Target, a conjugal transfer protein from Gammaproteobacteria: MKRKLALIAVTAILSIQPAHAKDACKTVLCMAGMVQGAGVVSGCSGAVGDYFSIIKFKNGKFSPSRTASARGSFLNSCPSHSGWASTINSQYGRMRSFGF

Starting antibody Fv: VH: EVKLEESGGGLVQPGRSMKLSCVASGFTFDKTTMNWVRQSPEKGLEWIAQIYEVFGKTETYYSDSVKGRFTISRDDSKSSVYLQMKNLRSEDMGIYYCTWSTSSSVNWGQGTSVTVSS VL: DVVMTQTPLSLPVSLGDQASISCRSSQSPGYDFDPLFLHWYLQKPGQSPKLLIHRVSNRASGVPDRFSGSGSGTDFTLKISRVEAEDLGVYFCSQAVGGKRTFGGGTKLELK

Co-folded model of the target and the binder:
């Protein structure tokens, strides 16, 4: 009974929303606002978090270059906004996390 | 060198309208955020409105104190930002600055004074 | 909305003193992914504000190294290692969250 209700609720949530791949186009839009000095505007906290949650390591240590490469690949997956990927990444791509 | 020059301030009666202008030079206008900030003795510095563009769409944000009464706009061909103020109140008095921002810099104009006198 | 609280409101000093100014946010900039936009300004009498520190700890161009910014979470500090006459005026912090900006109430740095 509880297990079936939990499965129905989880299935309904997943059925209502596609498997949440990070939204590259929304992330480009939100990160472009950050590049321009607008800050994290309303509705952008998740997309900005998605960008900075991409973190790569080499030999157990944070890798700025691998991180920037992965973030660039993510942003470039937005076909209509690929021109912004390099501008955003030049400023933020090598940063370990937001809180600096 | 970035330069910002505000104009259009002056004396206005309550309930009337006024339009402020800010002309910018010394930077690439199209990849920046512009803001209006006012300063009064009682409230200090108070942010009013923000404008920037992404993907050819204009993004605007307003403080709650002016939302519905003030409109920020820009004209990239003239390197200008504007603040249309409607239904002015005594609490709108102050020095109005425009600012130009990136993620790492903020430049202020010299300000234009708005006096609301009944 | 975020409220920025500055202390002290007035800070009397002698030239050469160290000065410390506090800015506290009612909401964590890091929590909202916004510490990148915590800035400090100096306003001298009859002038517009000038940027001193951007994004918590980065000195703006031309700002002497006697100015330093630090902090995290909700608590931020501006320090002046040796106050000079040109440093007198009103200091403001600011933060941007949700597309809106908020300024602190100001701290007046003045001679004793």
């Amino acid at each position: 009974m509880k297990r079936k209700l939990a499965l129905i609720a989880v299935t309904a949530i997943l059925s209502i929303q596609p498997a949440h791949a990070k939204d590259a186009c929304k992330t480009v839009l939100c990160m472009a606002g950050m590049v321009q000095g607008a800050g994290v505007v309303s509705g952008c906290s998740g997309a900005v978090g998605d960008y900075f949650s991409i973190i790569k390591f080499k030999n157990g240590k944070f890798s700025p270059s691998r991180t920037a490469s992965a973030r660039g690949s993510f942003l470039n997956s937005c076909p209509s906004h690929s021109g912004w990927a390099s501008t955003i990444n030049s400023q933020y791509g090598r940063m370990r996390s937001f809180g600096f | 060198e970035v330069k910002l020059e505000e104009s259009g301030g002056g004396l206005v009666q309550p309930g009337r309208s006024m339009k402020l202008s800010c002309v910018a030079s010394g930077f690439t206008f199209d990849k920046t955020t512009m803001n209006w900030v006012r300063q009064s003795p009682e409230k200090g510095l108070e942010w009013i409105a923000q404008i920037y563009e992404v993907f050819g769409k204009t993004e605007t944000y307003y403080s709650d104190s002016v939302k519905g009464r003030f409109t920020i706009s820009r004209d990239d061909s003239k390197s200008s930002v504007y603040l249309q103020m409607k239904n002015l109140r005594s609490e709108d008095m102050g020095i109005y600055y425009c600012t130009w921002s990136t993620s790492s810099s903020v430049n202020w104009g010299q300000g234009t004074s708005v006096t609301v006198s009944s | 909305d975020v409220v920025m609280t500055q202390t002290p409101l007035s800070l009397p000093v002698s030239l050469g003193d160290q000065a410390s100014i506090s800015c506290r946010s009612s909401q964590s900039p890091g929590y909202d992914f916004d510490p990148l936009f915590l800035h400090w300004y100096l306003q001298k009498p009859g002038q517009s504000p000038k940027l001193l520190i951007h994004r918590v700890s980065n000195r703006a161009s031309g700002v002497p190294d006697r100015f330093s910014g630090s902090g995290s979470g909700t608590d931020f500090t501006l320090k002046i290692s040796r106050v000079e006459a040109e440093d007198l005026g009103v200091y403001f912090c600011s933060q941007a969250v949700g597309g809106k900006r908020t300024f602190g109430g100001g701290t007046k740095l003045e001679l004793k």

The site centred on target Q36, at the end of a helix, and the following loop from G37 to V41, whose backbone formed hydrogen bonds with VL CDR3. VH CDR2 covered a largely hydrophobic patch around target V28, L29 and W84, while VL CDR1 covered another around target V48, F98 and F100.

All structures and binding outcomes here were computed from modelled complexes, and none was measured. Numbering is sequential along each chain. Binder residues are marked VH or VL, and "the parent" means the best design at the time.

## Variant 1

In simulations of the complex, VH F55->Y/S103->T was predicted to bind less favorably than the parent. VH Y55 gained a hydrogen bond to the target C25 backbone and contact with target S80, but gave up target W84, which VH V54 picked up. VH T103 kept the hydrogen bond to target Q91 and added packing against V35. VL F33 lost target S45, but with so many gains the contacts did not clearly explain the decline.

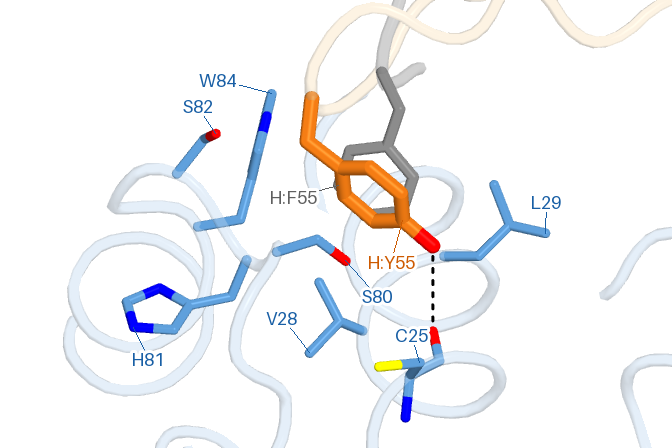
VH F55->Y near target C25, V28, L29, H81 and W84, with the old side chain gray, the new one orange and target residues blue. Throughout, dashed lines are the polar contacts of just the one model drawn; only those that persist from model to model count as bonds in the text.

## Variant 2

Predicted binding after VH T32->R/Q50->R was far weaker than the parent's. VH T32 had only grazed target Q36, while VH Q50 had rested against target A38. The variant could not be placed reliably. A long, charged arginine may have crowded the target loop, though neither change was tested alone.

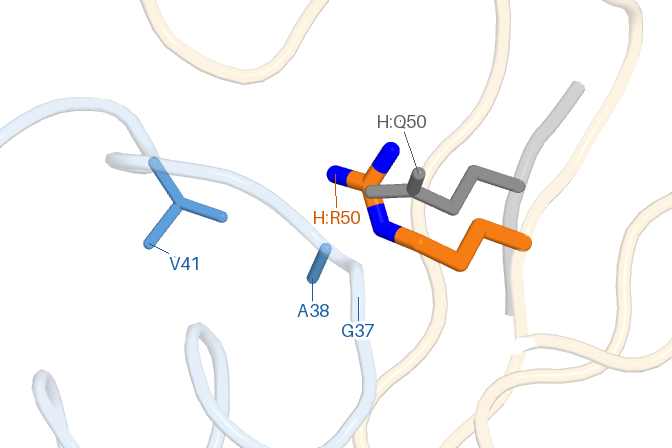
VH Q50->R beside target G37, A38 and V41.

## Variant 3

Against the modelled target, VH T33->W/VL F37->Y performed far worse than the parent, and no dependable complex emerged. VH T33 had hydrogen-bonded to target Q36 and touched A38, and VL F37 had lain against target M34, G37 and G39. Both sat close to the target backbone, where there was probably little room for an indole or an extra hydroxyl.

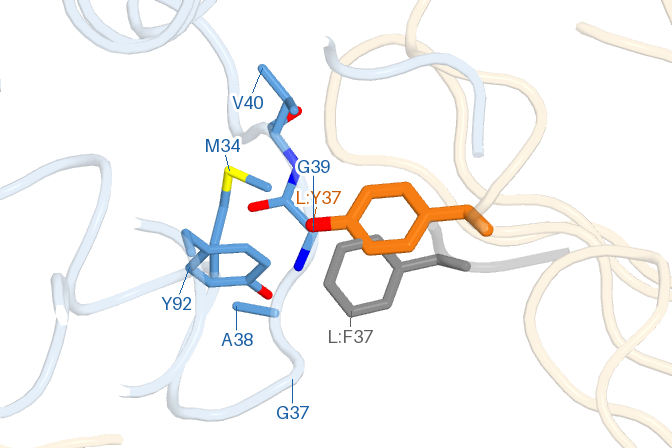
VL F37->Y, overlaid on the parent's pose, with target M34, G37, G39 and Y92.

## Variant 4

VH T32->S/VL R101->F was predicted to reduce affinity sharply. The binding geometry became uncertain, so only the old contacts could be read. VL R101 had donated a hydrogen bond to the target G37 backbone, which a phenylalanine side chain cannot do. That seemed a likelier cause than trimming VH T32, which only brushed target Q36.

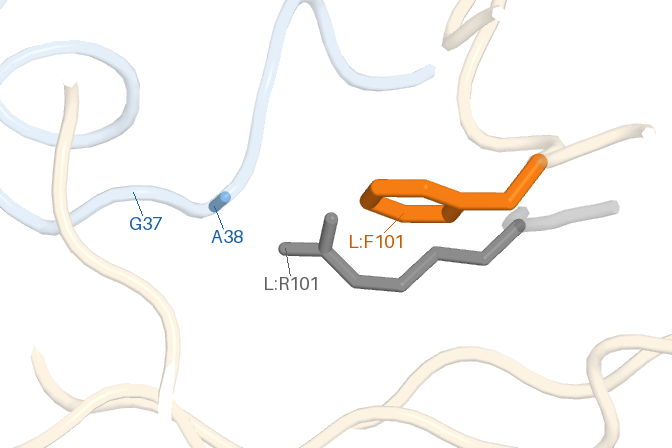
VL R101->F beside target G37 and A38.

## Variant 5

VL F33->N/F37->T: a far worse predicted binder than the parent. The VL F33 ring had covered target V40, S45, V48, G49 and F98, and the VL F37 ring had covered target M34, G37 and G39. Two small polar residues presumably could not replace that much nonpolar surface, although the model gave no trustworthy arrangement to inspect.

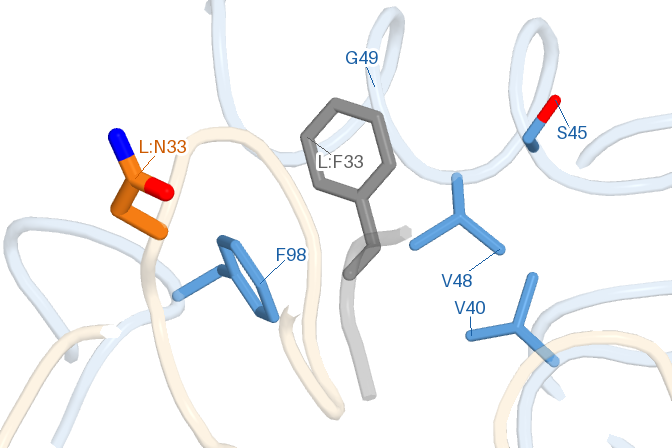
VL F33->N, overlaid on the parent's pose, with target V40, S45, V48, G49 and F98.

## Variant 6

In the modelled complex, VL D34->E/P35->L was predicted to bind more favorably than the parent. VL L35 packed against target F100, which the proline had scarcely reached, while VL E34 stayed marginal near target V40 and S45. VL L36 also gained target F98, and VL S57 hydrogen-bonded to the target G99 backbone. Leucine plausibly suited this aromatic patch, and removing proline may have let the loop settle. Both changes were carried forward.

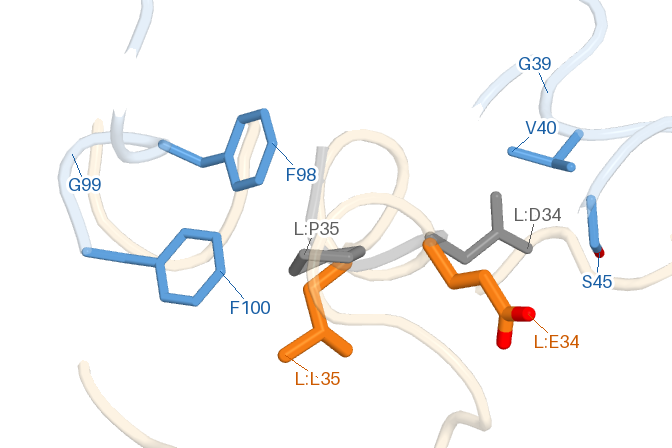
VL D34->E/P35->L with target V40, S45, F98, G99 and F100.

## Variant 7

Computed binding after VH F29->S/T33->S was stronger. VH S33 kept the threonine's hydrogen bonds to target Q36 and its packing against Q36 and A38, so the methyl group appeared dispensable. VH position 29 made no lasting target contact in either form. The only new contact, VH K31 against target T87, left the improvement largely unexplained. This variant became the parent.

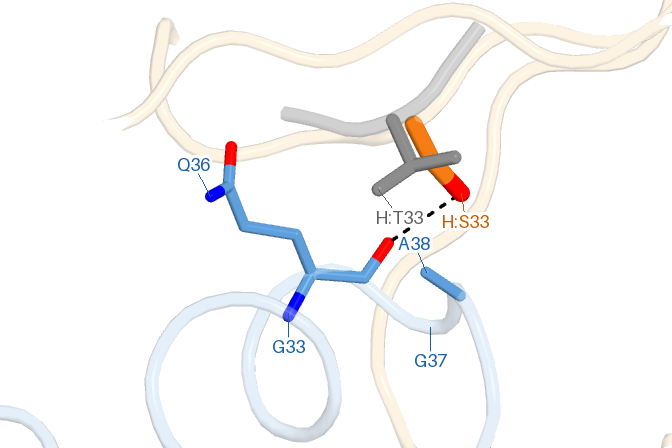
VH T33->S with target G33, Q36, G37 and A38.

## Variant 8

VH K31->H/VL G30->K performed about on par with the parent in the model. VH H31 retained target Q36 and W84 but lost T87, suggesting that this last contact mattered little. VL position 30 stayed out of steady contact. The parent was retained.

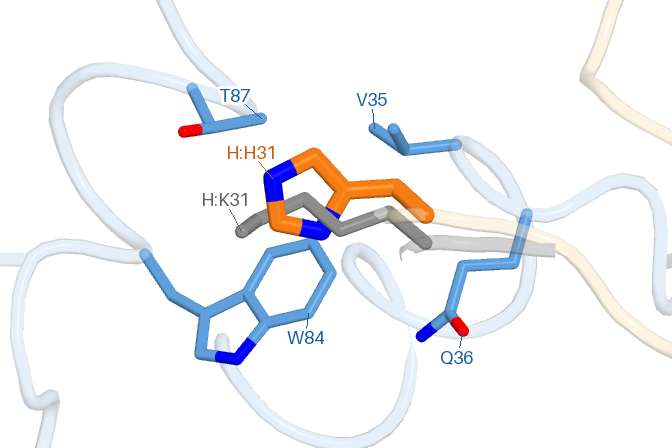
VH K31->H with target V35, Q36, W84 and T87.

## Variant 9

VH Y52->H/VL G99->K was strongly affinity-reducing in the prediction. VH H52 hydrogen-bonded to target Q36 and kept A38, but lost the tyrosine's packing against target G33 and Q36. VL K99 lost the glycine's backbone hydrogen bond with target V40 and only skimmed S42. VL R101 shifted its bond from target G37 to A38, and VH T32 lost its bond to target Q36. Glycine may have permitted a loop shape needed for backbone pairing, though the smaller VH ring could also have contributed.

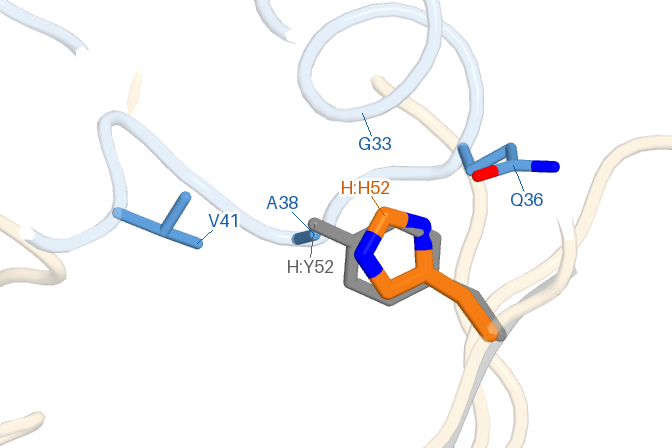
VH Y52->H with target G33, Q36, A38 and V41.

## Variant 10

VH S103->T/VL F33->Q: a worse binder by prediction. VL Q33 held none of the ring's contacts with target V40, S45, V48, G49, F52 and F98, and VL L36 also lost target F98. A polar amide was probably a poor match for that hydrophobic surface. VH T103 kept the hydrogen bond to target Q91 but lost the backbone bond with V35. It had also been present in variant 1, so it may have shared the cost.

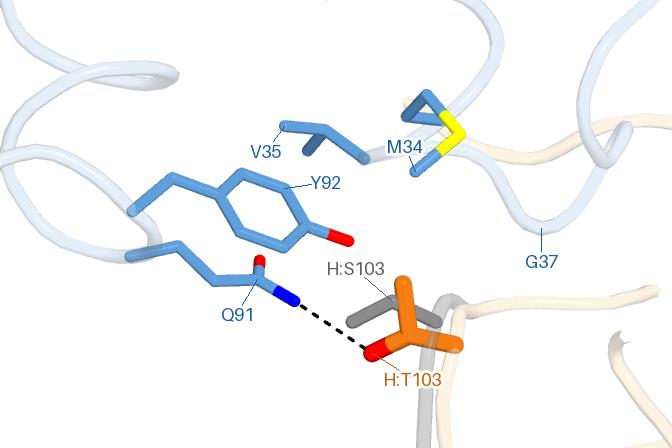
VH S103->T with target M34, V35, Q91 and Y92.

## Variant 11

In the simulated complex, VL G30->L/F33->R was predicted to bind less favorably than the parent. VL R33 left the phenylalanine's hydrophobic patch and merely grazed target S97, and VL L36 again lost target F98. VL L30 made only glancing contact with target F98 and F100. Arginine's length was apparently no substitute for a nonpolar ring.

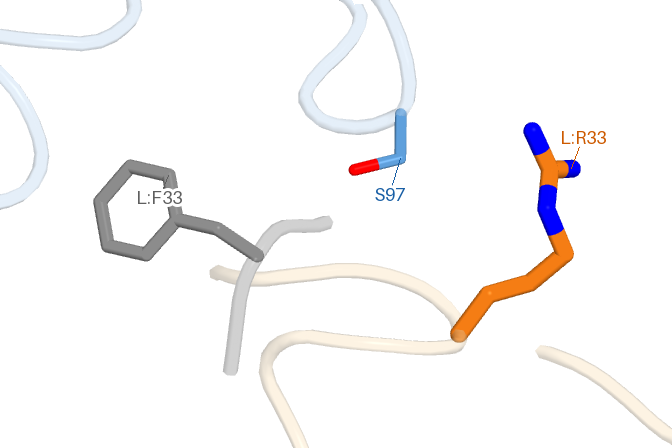
VL F33->R near target S97, with the parent overlaid on the variant's pose.

## Variant 12

Binding after VH S33->M/VH F55->N/VL F37->N/VL R55->Y was predicted to be far weaker, and no reliable placement was found. The changes removed the VH S33 hydroxyl beside target Q36, the VH F55 ring against target V28, L29, H81 and W84, and the VL F37 ring against target M34, G37 and G39. VL R55 had been marginal near target M95 and F100. With several anchors altered together, no single cause could be assigned.

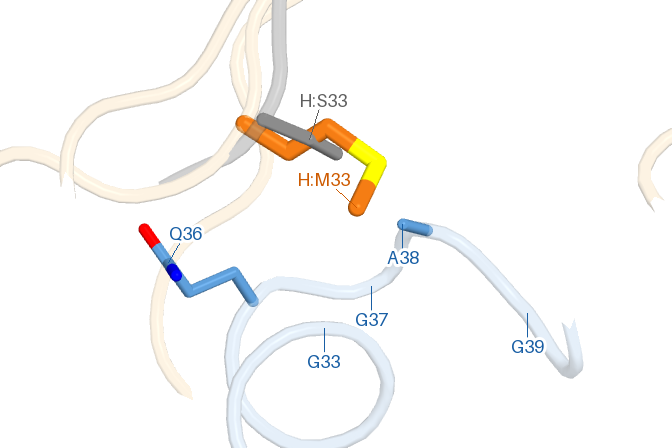
VH S33->M, overlaid on the parent's pose, with target G33, Q36, G37 and A38.

## Variant 13

Against the modelled target, VH T32->H/VH T58->D/VL G30->K/VL K100->T performed better than the parent. VH H32 hydrogen-bonded to target Q36 through its backbone, as the threonine had, and the other three positions had no persistent target contact before or after. VH V54 gained target W84, while VH S33 lost target A38. These shifts did not explain the gain, which may have come from loop shape or charge. All four changes were carried forward.

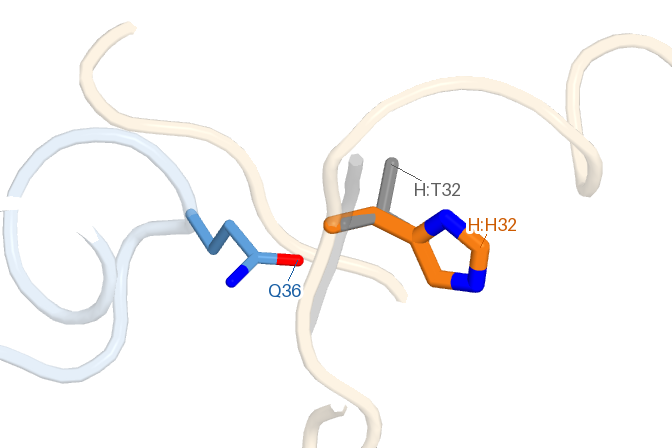
VH T32->H beside target Q36.

## Variant 14

VH K31->G/VL F37->D lowered the predicted affinity. VH G31 gave up the lysine's packing against target W84 and T87 and hardly reached Q36. VL D37 kept target G39 but lost M34 and G37. The backbone hydrogen bonds from VL A96, G98 and G99 to target V40 also disappeared, suggesting that the VL F37 ring had helped hold the target loop against VL CDR3.

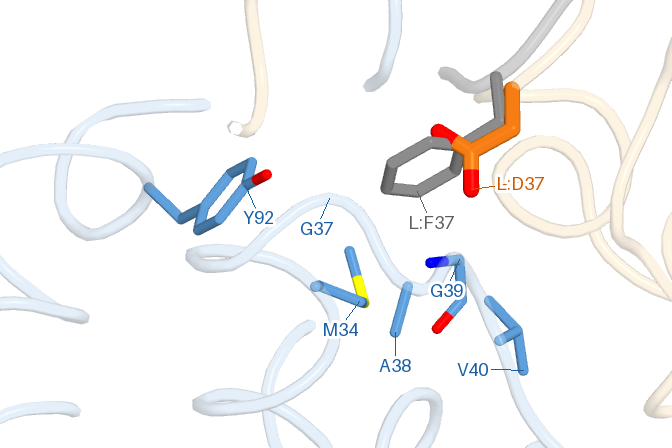
VL F37->D with target M34, G37, G39, V40 and Y92.

## Variant 15

VH S101->P/VL L35->H: a worse predicted binder than the parent. VH P101 packed against target G37, which the serine had only brushed, and VL H35 still met target F100. VH S33 and Y52 gained contacts, but VH K31 lost target T87, and the backbone hydrogen bonds from VH H32 to target Q36 and VH S103 to target V35 were lost. Proline may have distorted VH CDR3, or the more polar histidine may have suited target F100 less well.

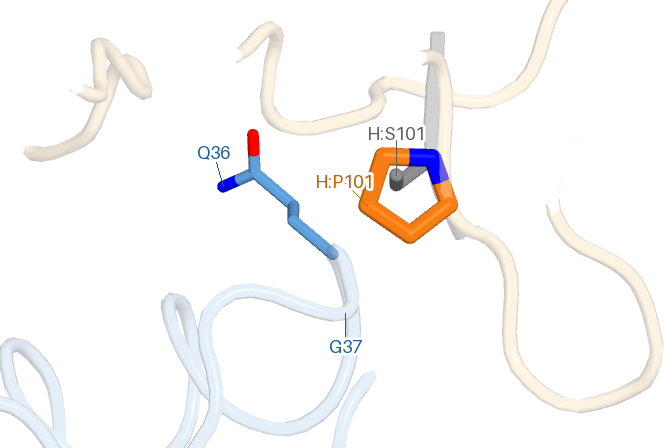
VH S101->P beside target Q36 and G37.

## Variant 16

In simulations, VH H32->T/VL F33->W was predicted to bind about as favorably as the parent. VL W33 covered the same target residues as phenylalanine, consistent with a patch that accepted either aromatic ring. The restored VH T32 kept the backbone hydrogen bond to target Q36. VH S33 gained target A38 and VL V97 gained target V40, while VL D32 lost target F98. Neither change was kept.

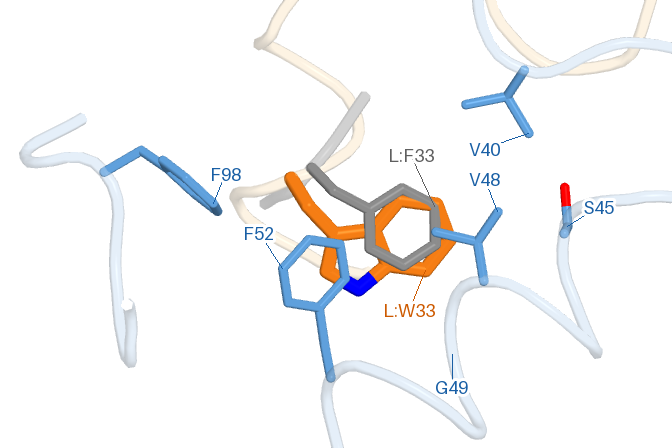
VL F33->W with target V40, S45, V48, G49, F52 and F98.

## Variant 17

Predicted binding after VL L35->M/S57->T was about the same as the parent's. VL M35 packed against target F100 as leucine had, plausibly because the two are similar in size and hydrophobicity. VL T57 stayed at the fringe, brushing target F100 as well as target G99. The parent was retained.

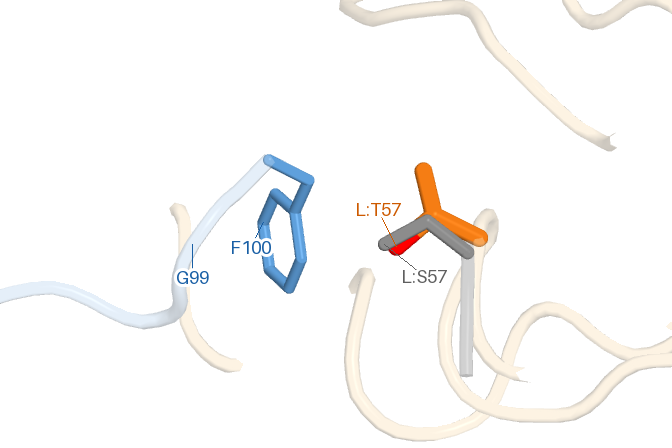
VL S57->T beside target G99 and F100.

## The resulting design

The best design was variant 13, predicted to bind far better than the start. It carried VH F29->S/T32->H/T33->S/T58->D and VL G30->K/D34->E/P35->L/K100->T, and its interface was modelled with confidence.

Final sequence: VH: EVKLEESGGGLVQPGRSMKLSCVASGFTSDKHSMNWVRQSPEKGLEWIAQIYEVFGKDETYYSDSVKGRFTISRDDSKSSVYLQMKNLRSEDMGIYYCTWSTSSSVNWGQGTSVTVSS VL: DVVMTQTPLSLPVSLGDQASISCRSSQSPKYDFELLFLHWYLQKPGQSPKLLIHRVSNRASGVPDRFSGSGSGTDFTLKISRVEAEDLGVYFCSQAVGGTRTFGGGTKLELK

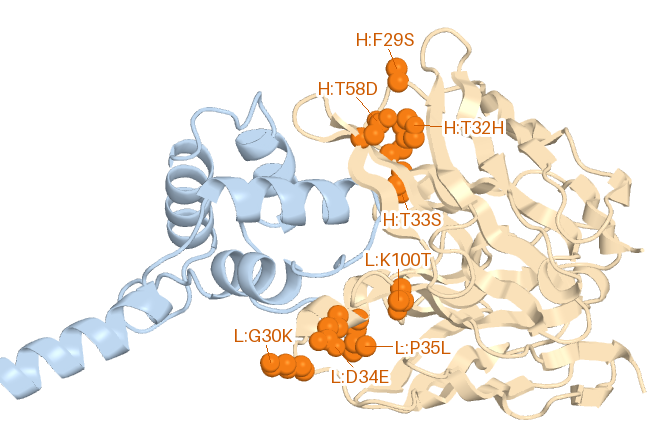
The whole final complex, with the target pale blue, the binder pale orange and side chains that differ from the start shown as orange spheres.

## What the target wants

The predictions favored a close fit to the target backbone from V35 to V40. On the VH side, S33 hydrogen-bonded to target Q36, Y52 packed alongside, and S103 bonded to target V35 and Q91. A small hydroxyl-bearing residue suited VH position 33, and serine was the safer choice at VH position 103. On the VL side, the backbones of A96, G98 and G99 paired with target V40, and R101 donated a hydrogen bond to target G37.

Around that centre, the predictions favored hydrophobic cover: phenylalanine or tryptophan at VL position 33 for target V48, F52 and F98, phenylalanine at VL position 37 for target M34 and the loop glycines, and phenylalanine at VH position 55 for target V28, L29 and W84. Leucine or methionine at VL position 35, alongside VL L36, suited target F100.

The models argued against polar or charged replacements for those rings, and even tyrosine at VH position 55 or VL position 37 appeared only in poorer variants. They also disfavored designs with bulk at VH position 33, arginine at VH position 50, proline at VH position 101, or the loss of VH Y52, VL G99 or VL R101. Every variant combined changes, so these preferences for single positions remain inferences.